# Mutating a minibinder against an HPt domain-containing protein

The binder covers a mostly helical surface on its target, an HPt domain-containing protein from Desulfovibrionales. In the middle of this surface lies a hydrophobic patch of methionine, phenylalanine and leucine side chains. Basic residues border it at one end, and a mixture of acidic, basic and small polar residues at the other. All structures and binding outcomes here come from computation, and none has been measured.

Target sequence: MTDPADTRPPINEAWLTRMRSTKPEFLAKLFEVFLEDEPRRITALGDAVCRADLEMVRYLAHSIKGAAATLGMERLCDASRELEHAAKDGQAEALAVQYTQVLGEMEAVFEVMRG

Starting sequence of the 63-residue minibinder: SIKEELQIAIKILSAILQVLENIHAEMEASGGADEKSKKTVEEKINLTEMAIIALKYKLSHMP

Co-folded model of the target and the binder:
Amino acid sequence: MTDPADTRPPINEAWLTRMRSTKPEFLAKLFEVFLEDEPRRITALGDAVCRADLEMVRYLAHSIKGAAATLGMERLCDASRELEHAAKDGQAEALAVQYTQVLGEMEAVFEVMRG
Amino acid sequence: SIKEELQIAIKILSAILQVLENIHAEMEASGGADEKSKKTVEEKINLTEMAIIALKYKLSHMP
Repeated sequence: MTDPADTRPPINEAWLTRMRSTKPEFLAKLFEVFLEDEPRRITALGDAVCRADLEMVRYLAHSIKGAAATLGMERLCDASRELEHAAKDGQAEALAVQYTQVLGEMEAVFEVMRG
Repeated sequence: SIKEELQIAIKILSAILQVLENIHAEMEASGGADEKSKKTVEEKINLTEMAIIALKYKLSHMP
């Protein structure tokens, strides 16, 4: 579920508009790669959360955070950073809640990419 | 390491991008640059941005 107070779109609109305007075929390829790669990564993250594997949660959340930052996905980046922090701090009880937020933000990004 | 090499490449490309953006801004401000020269700089900016994005995405998934 998205935070109703957070009105940012799943992908930064200025970034997306500029990419569509200047490099539309490159953008299409980036989205193709993201849609191919990230479902496996979010599934692996969910499995690690279920196992309370803090090291794997930290690693995968960090990876998703980096990809989100690169592609203008501010909400996904923030959610991934919070999950990474919870794993670093040993907050096993918080992982499921934070993972649910990451998953929701990832799905919102997929929806934008698929149109 | 390969990760460190990518980080260095991204820093170099980012510096190049800044120079290109400065050149482009000066061309726009001066009004003296011909259209072919402005398009060439714009193409270089575009290619440099693409390279940076691709490398950053790859870097984000490296251990």

The starting design meets the target with its second helix. At the basic end, binder N46 hydrogen bonds to target K23 and the backbone of T22, while binder E49 forms salt bridges with target R18 and K23. In the middle, binder M50 rests against target K23 and F26, binder I53 against target M19, F26 and L30, and binder K56 against target T70. Binder Y57 contacts target F34, A67 and L71 and hydrogen bonds to E38. At the far end, binder S60 lies over target G66 and A67, and binder H61 hydrogen bonds to target E38, R41 and S63.

Mutations always refer to binder residues. Each mutant is compared with the parent sequence, meaning the best design so far, which at first is the starting design.

1. The double mutant E49→D with I53→V ranks lower than the parent sequence. Both mutations shorten a side chain on the second helix by one carbon while keeping its chemical character. In the parent, E49 pairs with target R18 and K23, and I53 sits against target M19, F26 and L30. The mutant cannot be placed reliably on the target, so its contacts are unknown. Lost reach is a plausible cause, but this mutant alone cannot say at which position.

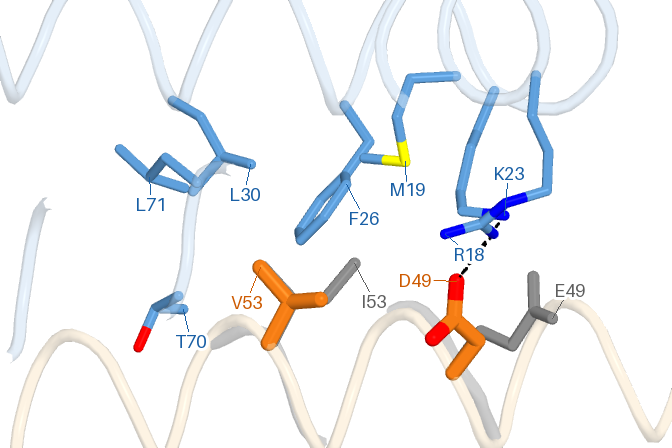
Binder mutations E49→D and I53→V, with old side chains in gray, new ones in orange, and target residues including R18, M19, K23, F26 and L30 in blue. Each close-up shows one of several predicted models, with close polar atoms joined by dashes; the description keeps to bonds found in a majority of the models.

2. K56→Y is predicted to weaken binding greatly. The parent's lysine, on the second helix, lies against target T70, and no dependable bound structure emerges with tyrosine in its place. Lysine is slender and flexible, so one reading is that a broad, rigid ring does not fit beside T70. The loss of positive charge could also matter, although K56 has no salt bridge to the target. K56 stays.

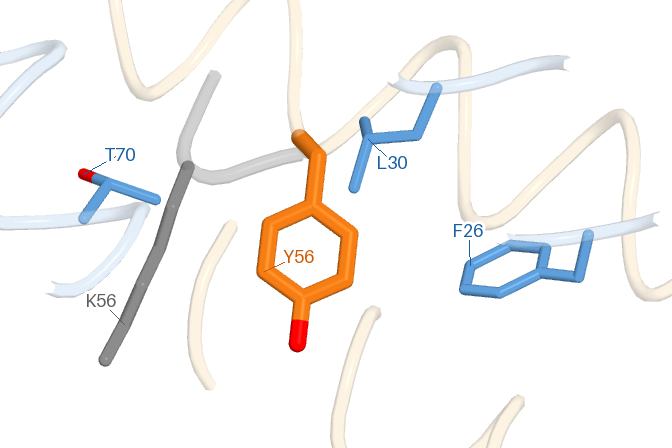
Binder mutation K56→Y, shown with target F26, L30 and T70.

3. With E49→R, computed binding goes down sharply. The glutamate's negative charge complements target R18 and K23, whereas arginine brings a positive charge to the same spot. The model settles on no clear arrangement for this complex, so repulsion is an inference, but it is the natural one when salt bridges give way to like charges. The mutation is dropped.

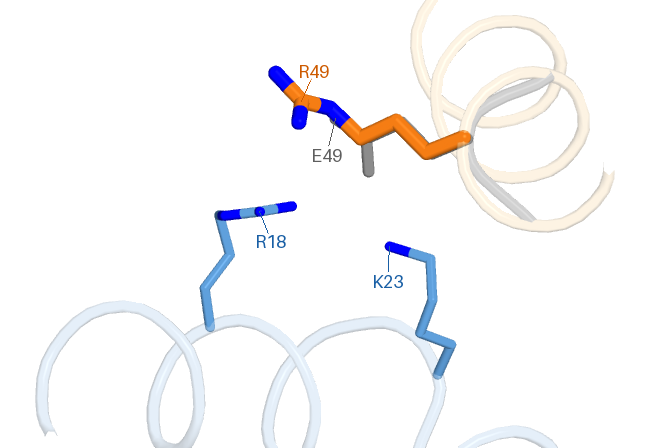
Binder mutation E49→R, overlaid on the parent's pose beside target R18 and K23.

4. E49→D on its own leaves computed binding about the same. Aspartate, though shorter, still forms the salt bridges with target R18 and K23, and it also rests against K23. Either acid therefore seems to serve here. This sheds light on mutant 1, whose decline probably comes from I53→V, alone or in combination with the shorter acid. With no clear gain, the parent sequence keeps E49.

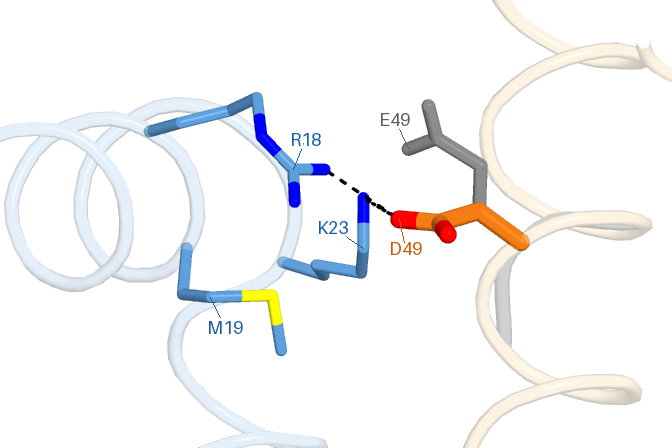
Binder mutation E49→D, shown with target R18, M19 and K23.

5. The Y57→V mutant ranks about level with the parent sequence. Tyrosine reaches from the second helix to target F34, A67 and L71 and hydrogen bonds to E38, while the much smaller valine touches target T70 and L71. Elsewhere, binder E49 gains contact with target K23, binder S60 loses contact with target A67, and binder H61 loses its hydrogen bond to target E38. A compact hydrophobic side chain apparently finds enough alternative packing to offset these losses. Y57 is retained.

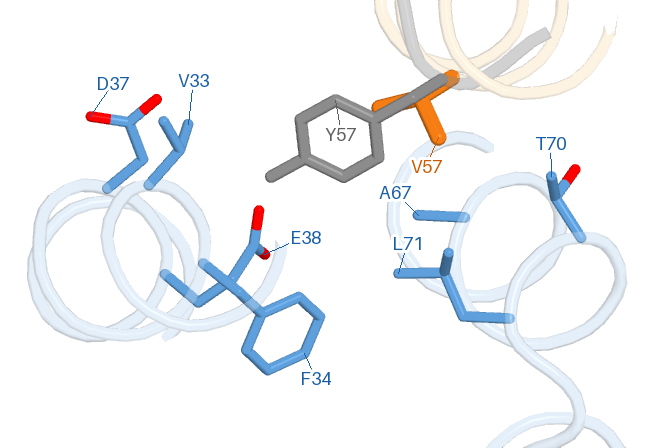
Binder mutation Y57→V among target residues including F34, E38, A67, T70 and L71.

6. Combining H61→E with M62→L gives a poorer predicted binder. H61, at the end of the second helix, hydrogen bonds to target E38, R41 and S63. Glutamate loses those bonds and places its negative charge near target D37. In the loop that follows, residue 62 only grazes target Y59 as either methionine or leucine, and binder P63 gains a contact with Y59. The lost bonds and like charges make position 61 the likelier cause, though the mutations are not tested separately. Neither is kept.

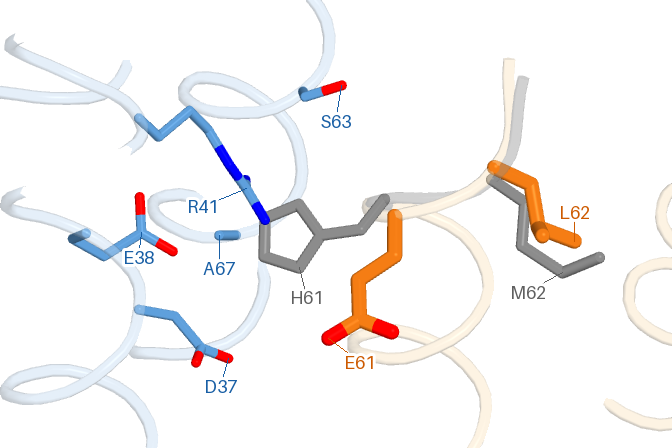
Binder mutations H61→E and M62→L, shown with target D37, E38, R41, S63 and A67.

7. The modelled interaction gets much weaker with E49→K and P63→T. In the parent, E49 bridges to target R18 and K23, while P63, the binder's last residue, makes only glancing contact with target Y59. The mutant has no trustworthy placement to inspect. A contribution from the threonine cannot be excluded, but the result resembles mutant 3 and fits the idea that a positive charge at position 49 is repelled. The parent sequence stands.

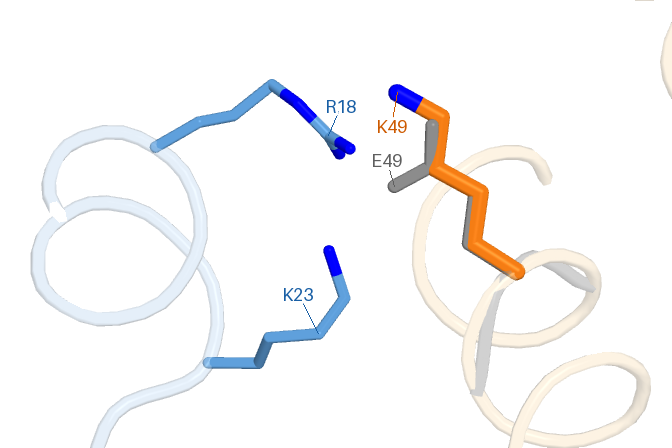
Binder mutation E49→K, overlaid on the parent's pose beside target R18 and K23.

8. E49→Y ranks far lower than the parent sequence. Tyrosine cannot replace the glutamate's salt bridges to target R18 and K23, and the way this mutant would sit on the target is left uncertain. Since tyrosine is neutral, charge reversal is evidently not the only way to lose ground here, and its bulk may add to the cost. Of the residues tried at position 49, only the acids maintain predicted binding. E49 remains.

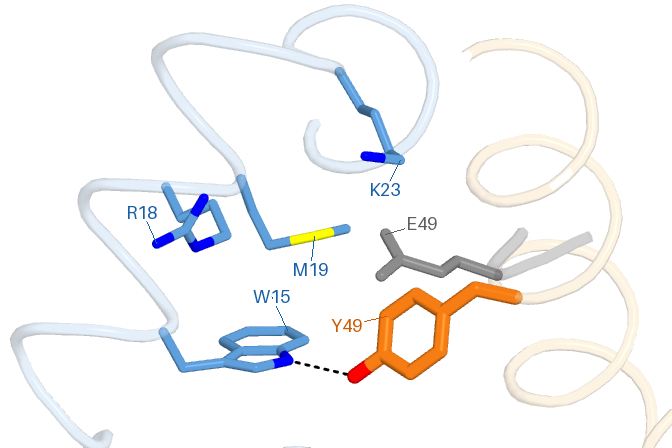
Binder mutation E49→Y, shown with target W15, R18, M19 and K23.

9. Combining H61→K with M62→V is predicted to strengthen binding. Lysine trades the histidine's hydrogen bonds for salt bridges with target D37 and E38, lies against R41, and hydrogen bonds through its backbone to target Y59. V62 has no lasting contact with the target, and binder I53 loses its contact with target L30. Set beside mutant 6, this suggests that the acidic pair on the target prefers a positive partner at position 61, although an effect of the valine cannot be separated out. Both mutations enter the parent sequence.

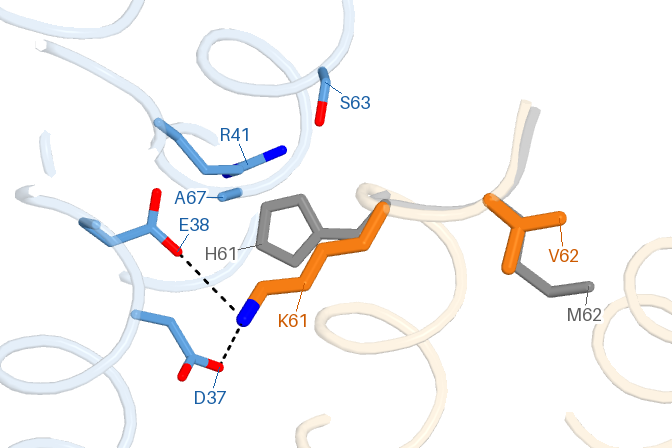
Binder mutations H61→K and M62→V, shown with target D37, E38, R41, S63 and A67.

10. V19→T makes little difference to computed binding. This position is on the binder's first helix, where neither valine nor threonine keeps any contact with the target. The side chains are similar in shape, with a hydroxyl replacing a methyl group, so a neutral result away from the interface is unsurprising. The parent sequence keeps V19.

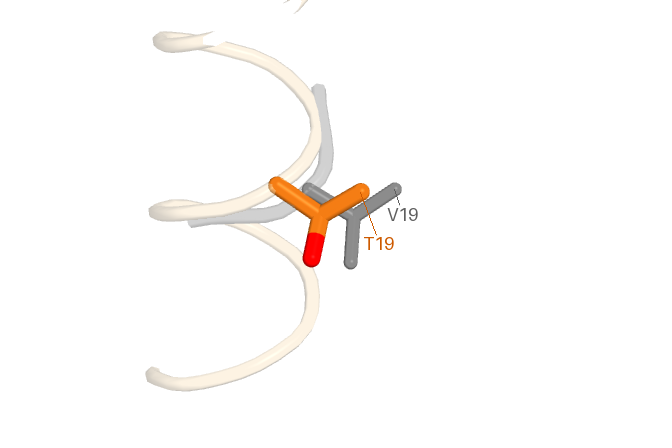
Binder mutation V19→T, with no target residue near enough to be drawn.

11. Y57→S yields a much poorer predicted binder. The tyrosine's ring covers target F34, A67 and L71, and its hydroxyl bonds to E38. The serine mutant gives no reliable picture of the complex. Valine is tolerated here in mutant 5, albeit in an earlier parent, so the ring itself may be dispensable. Serine is both smaller and polar, and probably offers too little nonpolar surface for this patch. It is not adopted.

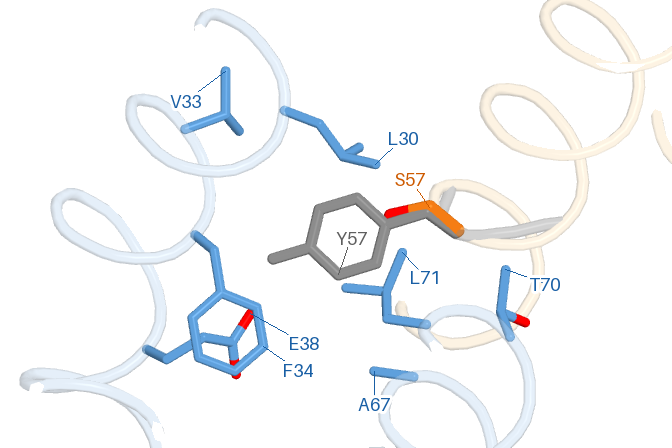
Binder mutation Y57→S, overlaid on the parent's pose among target residues including F34, E38, A67 and L71.

12. Computed binding goes down steeply with I53→F. In the current parent, isoleucine fits against target M19 and F26, near the middle of the interface. Phenylalanine is also hydrophobic, but it is larger and flatter, and the model cannot position the mutant with confidence. Together with the suspicion that falls on valine in mutant 1, this suggests a site sensitive to size and shape as well as hydrophobicity. I53 stays.

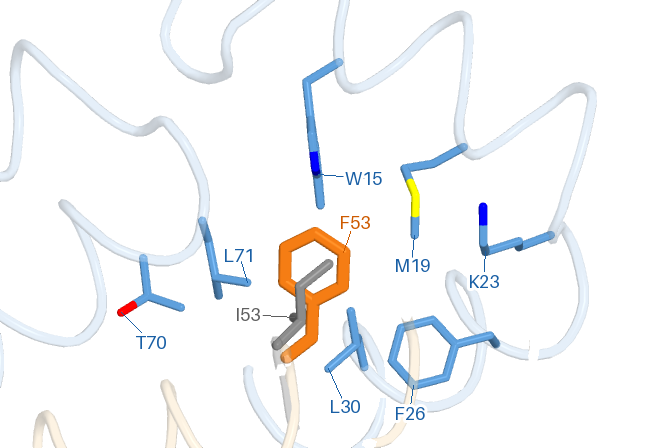
Binder mutation I53→F among target residues including M19, F26, L30 and L71.

13. The pair I53→V and Y57→Q ranks far below the parent sequence. Valine trims the side chain that meets target M19 and F26, and glutamine puts a polar amide where the ring meets target F34, A67 and L71. New contacts cannot be assigned because the bound arrangement is uncertain. Thinning the hydrophobic face on successive helical turns is a reasonable explanation, with each mutation's share unknown. Both are discarded.

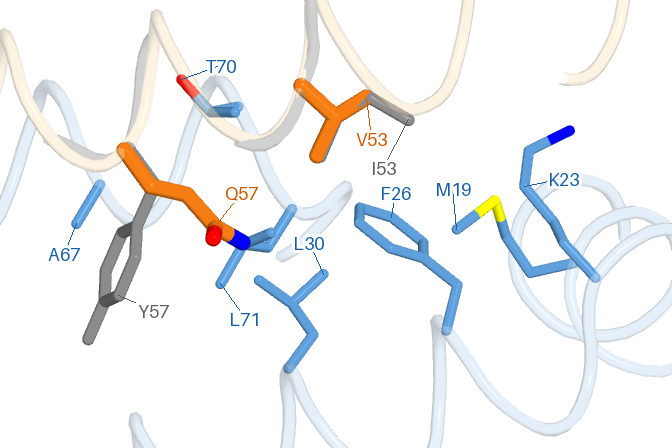
Binder mutations I53→V and Y57→Q, overlaid on the parent's pose with target residues including M19, F26, A67 and L71.

14. N46→F together with A54→I is predicted to weaken binding severely. Both sit on the second helix. In the parent, N46 rests on target T22 and hydrogen bonds to its backbone and to K23, while A54 just brushes target F26. Phenylalanine cannot make those side-chain hydrogen bonds, and isoleucine may crowd F26. Without a credible structure for the mutant, either or both could be responsible. The parent sequence is unchanged.

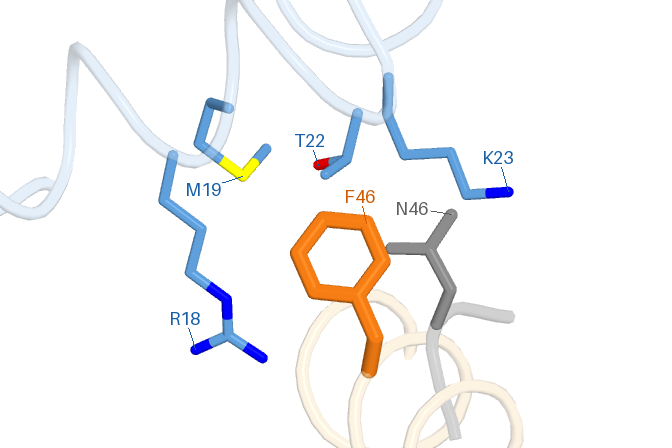
Binder mutation N46→F, shown with target R18, M19, T22 and K23.

15. With M50→L and P63→W, the modelled interaction gets far weaker. On the second helix, leucine touches target K23 and F26 just as methionine does. At the binder's tip, tryptophan lies against target R58, Y59 and H62, where proline scarcely reaches Y59, and binder Y57 also gains contact with target L30. However, binder N46 loses its hydrogen bond to the backbone of target T22, and binder K61 loses its salt bridge to target E38 and its backbone bond to Y59. The helix may be seated less well, but the contacts do not clearly explain so large a drop or show which mutation causes it. Neither is carried forward.

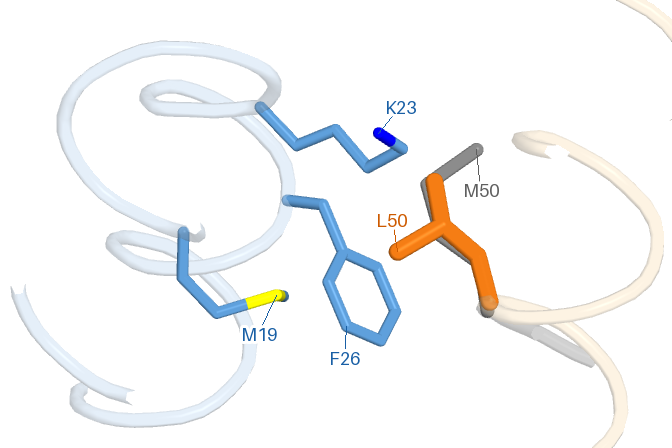
Binder mutation M50→L, shown with target M19, K23 and F26.

16. With S60→T, computed binding goes up sharply. Serine, near the end of the second helix, lies over target G66 and A67 and bonds through its backbone to target S63. Threonine keeps all of this and adds backbone and side-chain hydrogen bonds to target R41. Binder I53 regains target L30, binder Y57 settles against target E38, and binder K61 settles against target D37, though it gives up its salt bridge to E38 and its backbone bond to Y59. Threonine's extra methyl group may fill space over the small target residues and help orient the hydroxyl toward R41. T60 joins the parent sequence.

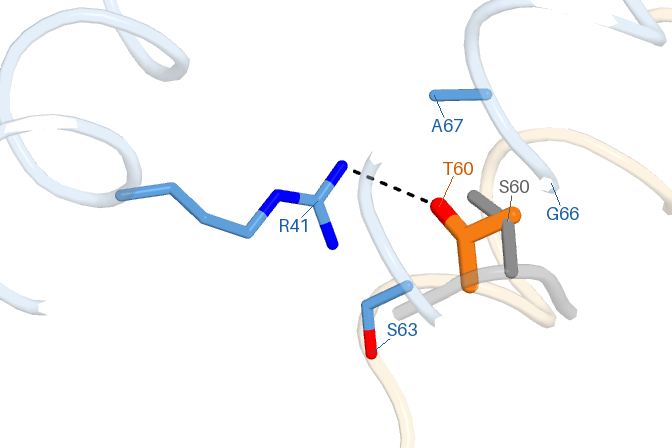
Binder mutation S60→T, shown with target R41, S63, G66 and A67.

17. The mutant carrying A54→R and Y57→K is a far poorer predicted binder. In this parent, A54 rests against target F26, and Y57 contacts target L30, F34, E38 and A67 while hydrogen bonding to E38. The mutant's position on the target is unresolved. Long, charged side chains facing a largely hydrophobic patch would be costly to bury, which is the likely problem, although their separate effects are unknown. Neither mutation is kept.

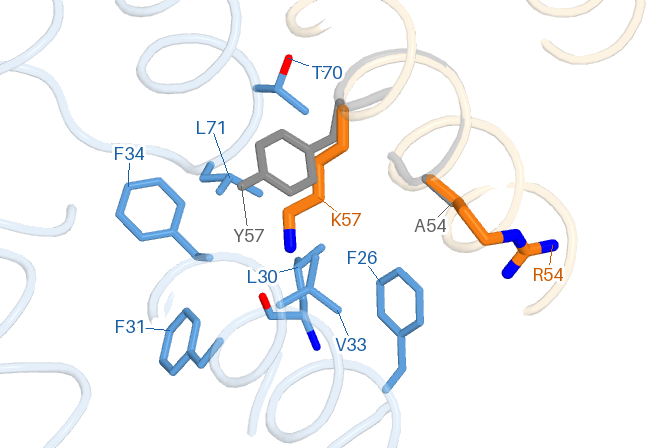
Binder mutations A54→R and Y57→K, overlaid on the parent's pose with target residues including F26, L30, F34 and L71.

The best design overall is mutant 16, which carries S60→T, H61→K and M62→V. It ranks far higher than the starting design, and its interface is predicted with confidence.

Final sequence: SIKEELQIAIKILSAILQVLENIHAEMEASGGADEKSKKTVEEKINLTEMAIIALKYKLTKVP

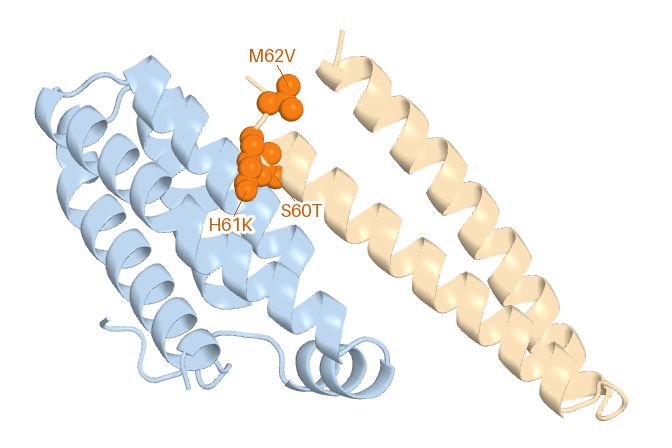
The whole final complex, with the target in pale blue, the binder in pale orange, and the side chains from S60→T, H61→K and M62→V as orange spheres.

For this target, the predictions favor a helix with a hydrophobic middle and a complementary charge at each end. Facing target R18 and K23, they favor glutamate or aspartate at binder position 49, with N46 supplying hydrogen bonds nearby. Over target M19, F26, L30 and F34, they favor isoleucine at position 53 and a side chain with nonpolar surface at position 57, where tyrosine serves and valine does about as well in the starting design. Binder M50, A54 and K56 complete this face, although positions 46, 50 and 54 change only in double mutants, so their needs are less certain. At the far end, threonine at position 60, beside target R41, gives the clearest single gain, and lysine at position 61 appears to suit target D37.

The predictions argue against a basic or aromatic residue at binder position 49, a bulky ring at 53 or 56, and serine at 57. Evidence from double mutants also cautions against valine at 53, large side chains at 46 or 54, glutamine or lysine at 57, and an acid at 61. Extra contacts at the binder's tip are no guarantee of stronger predicted binding.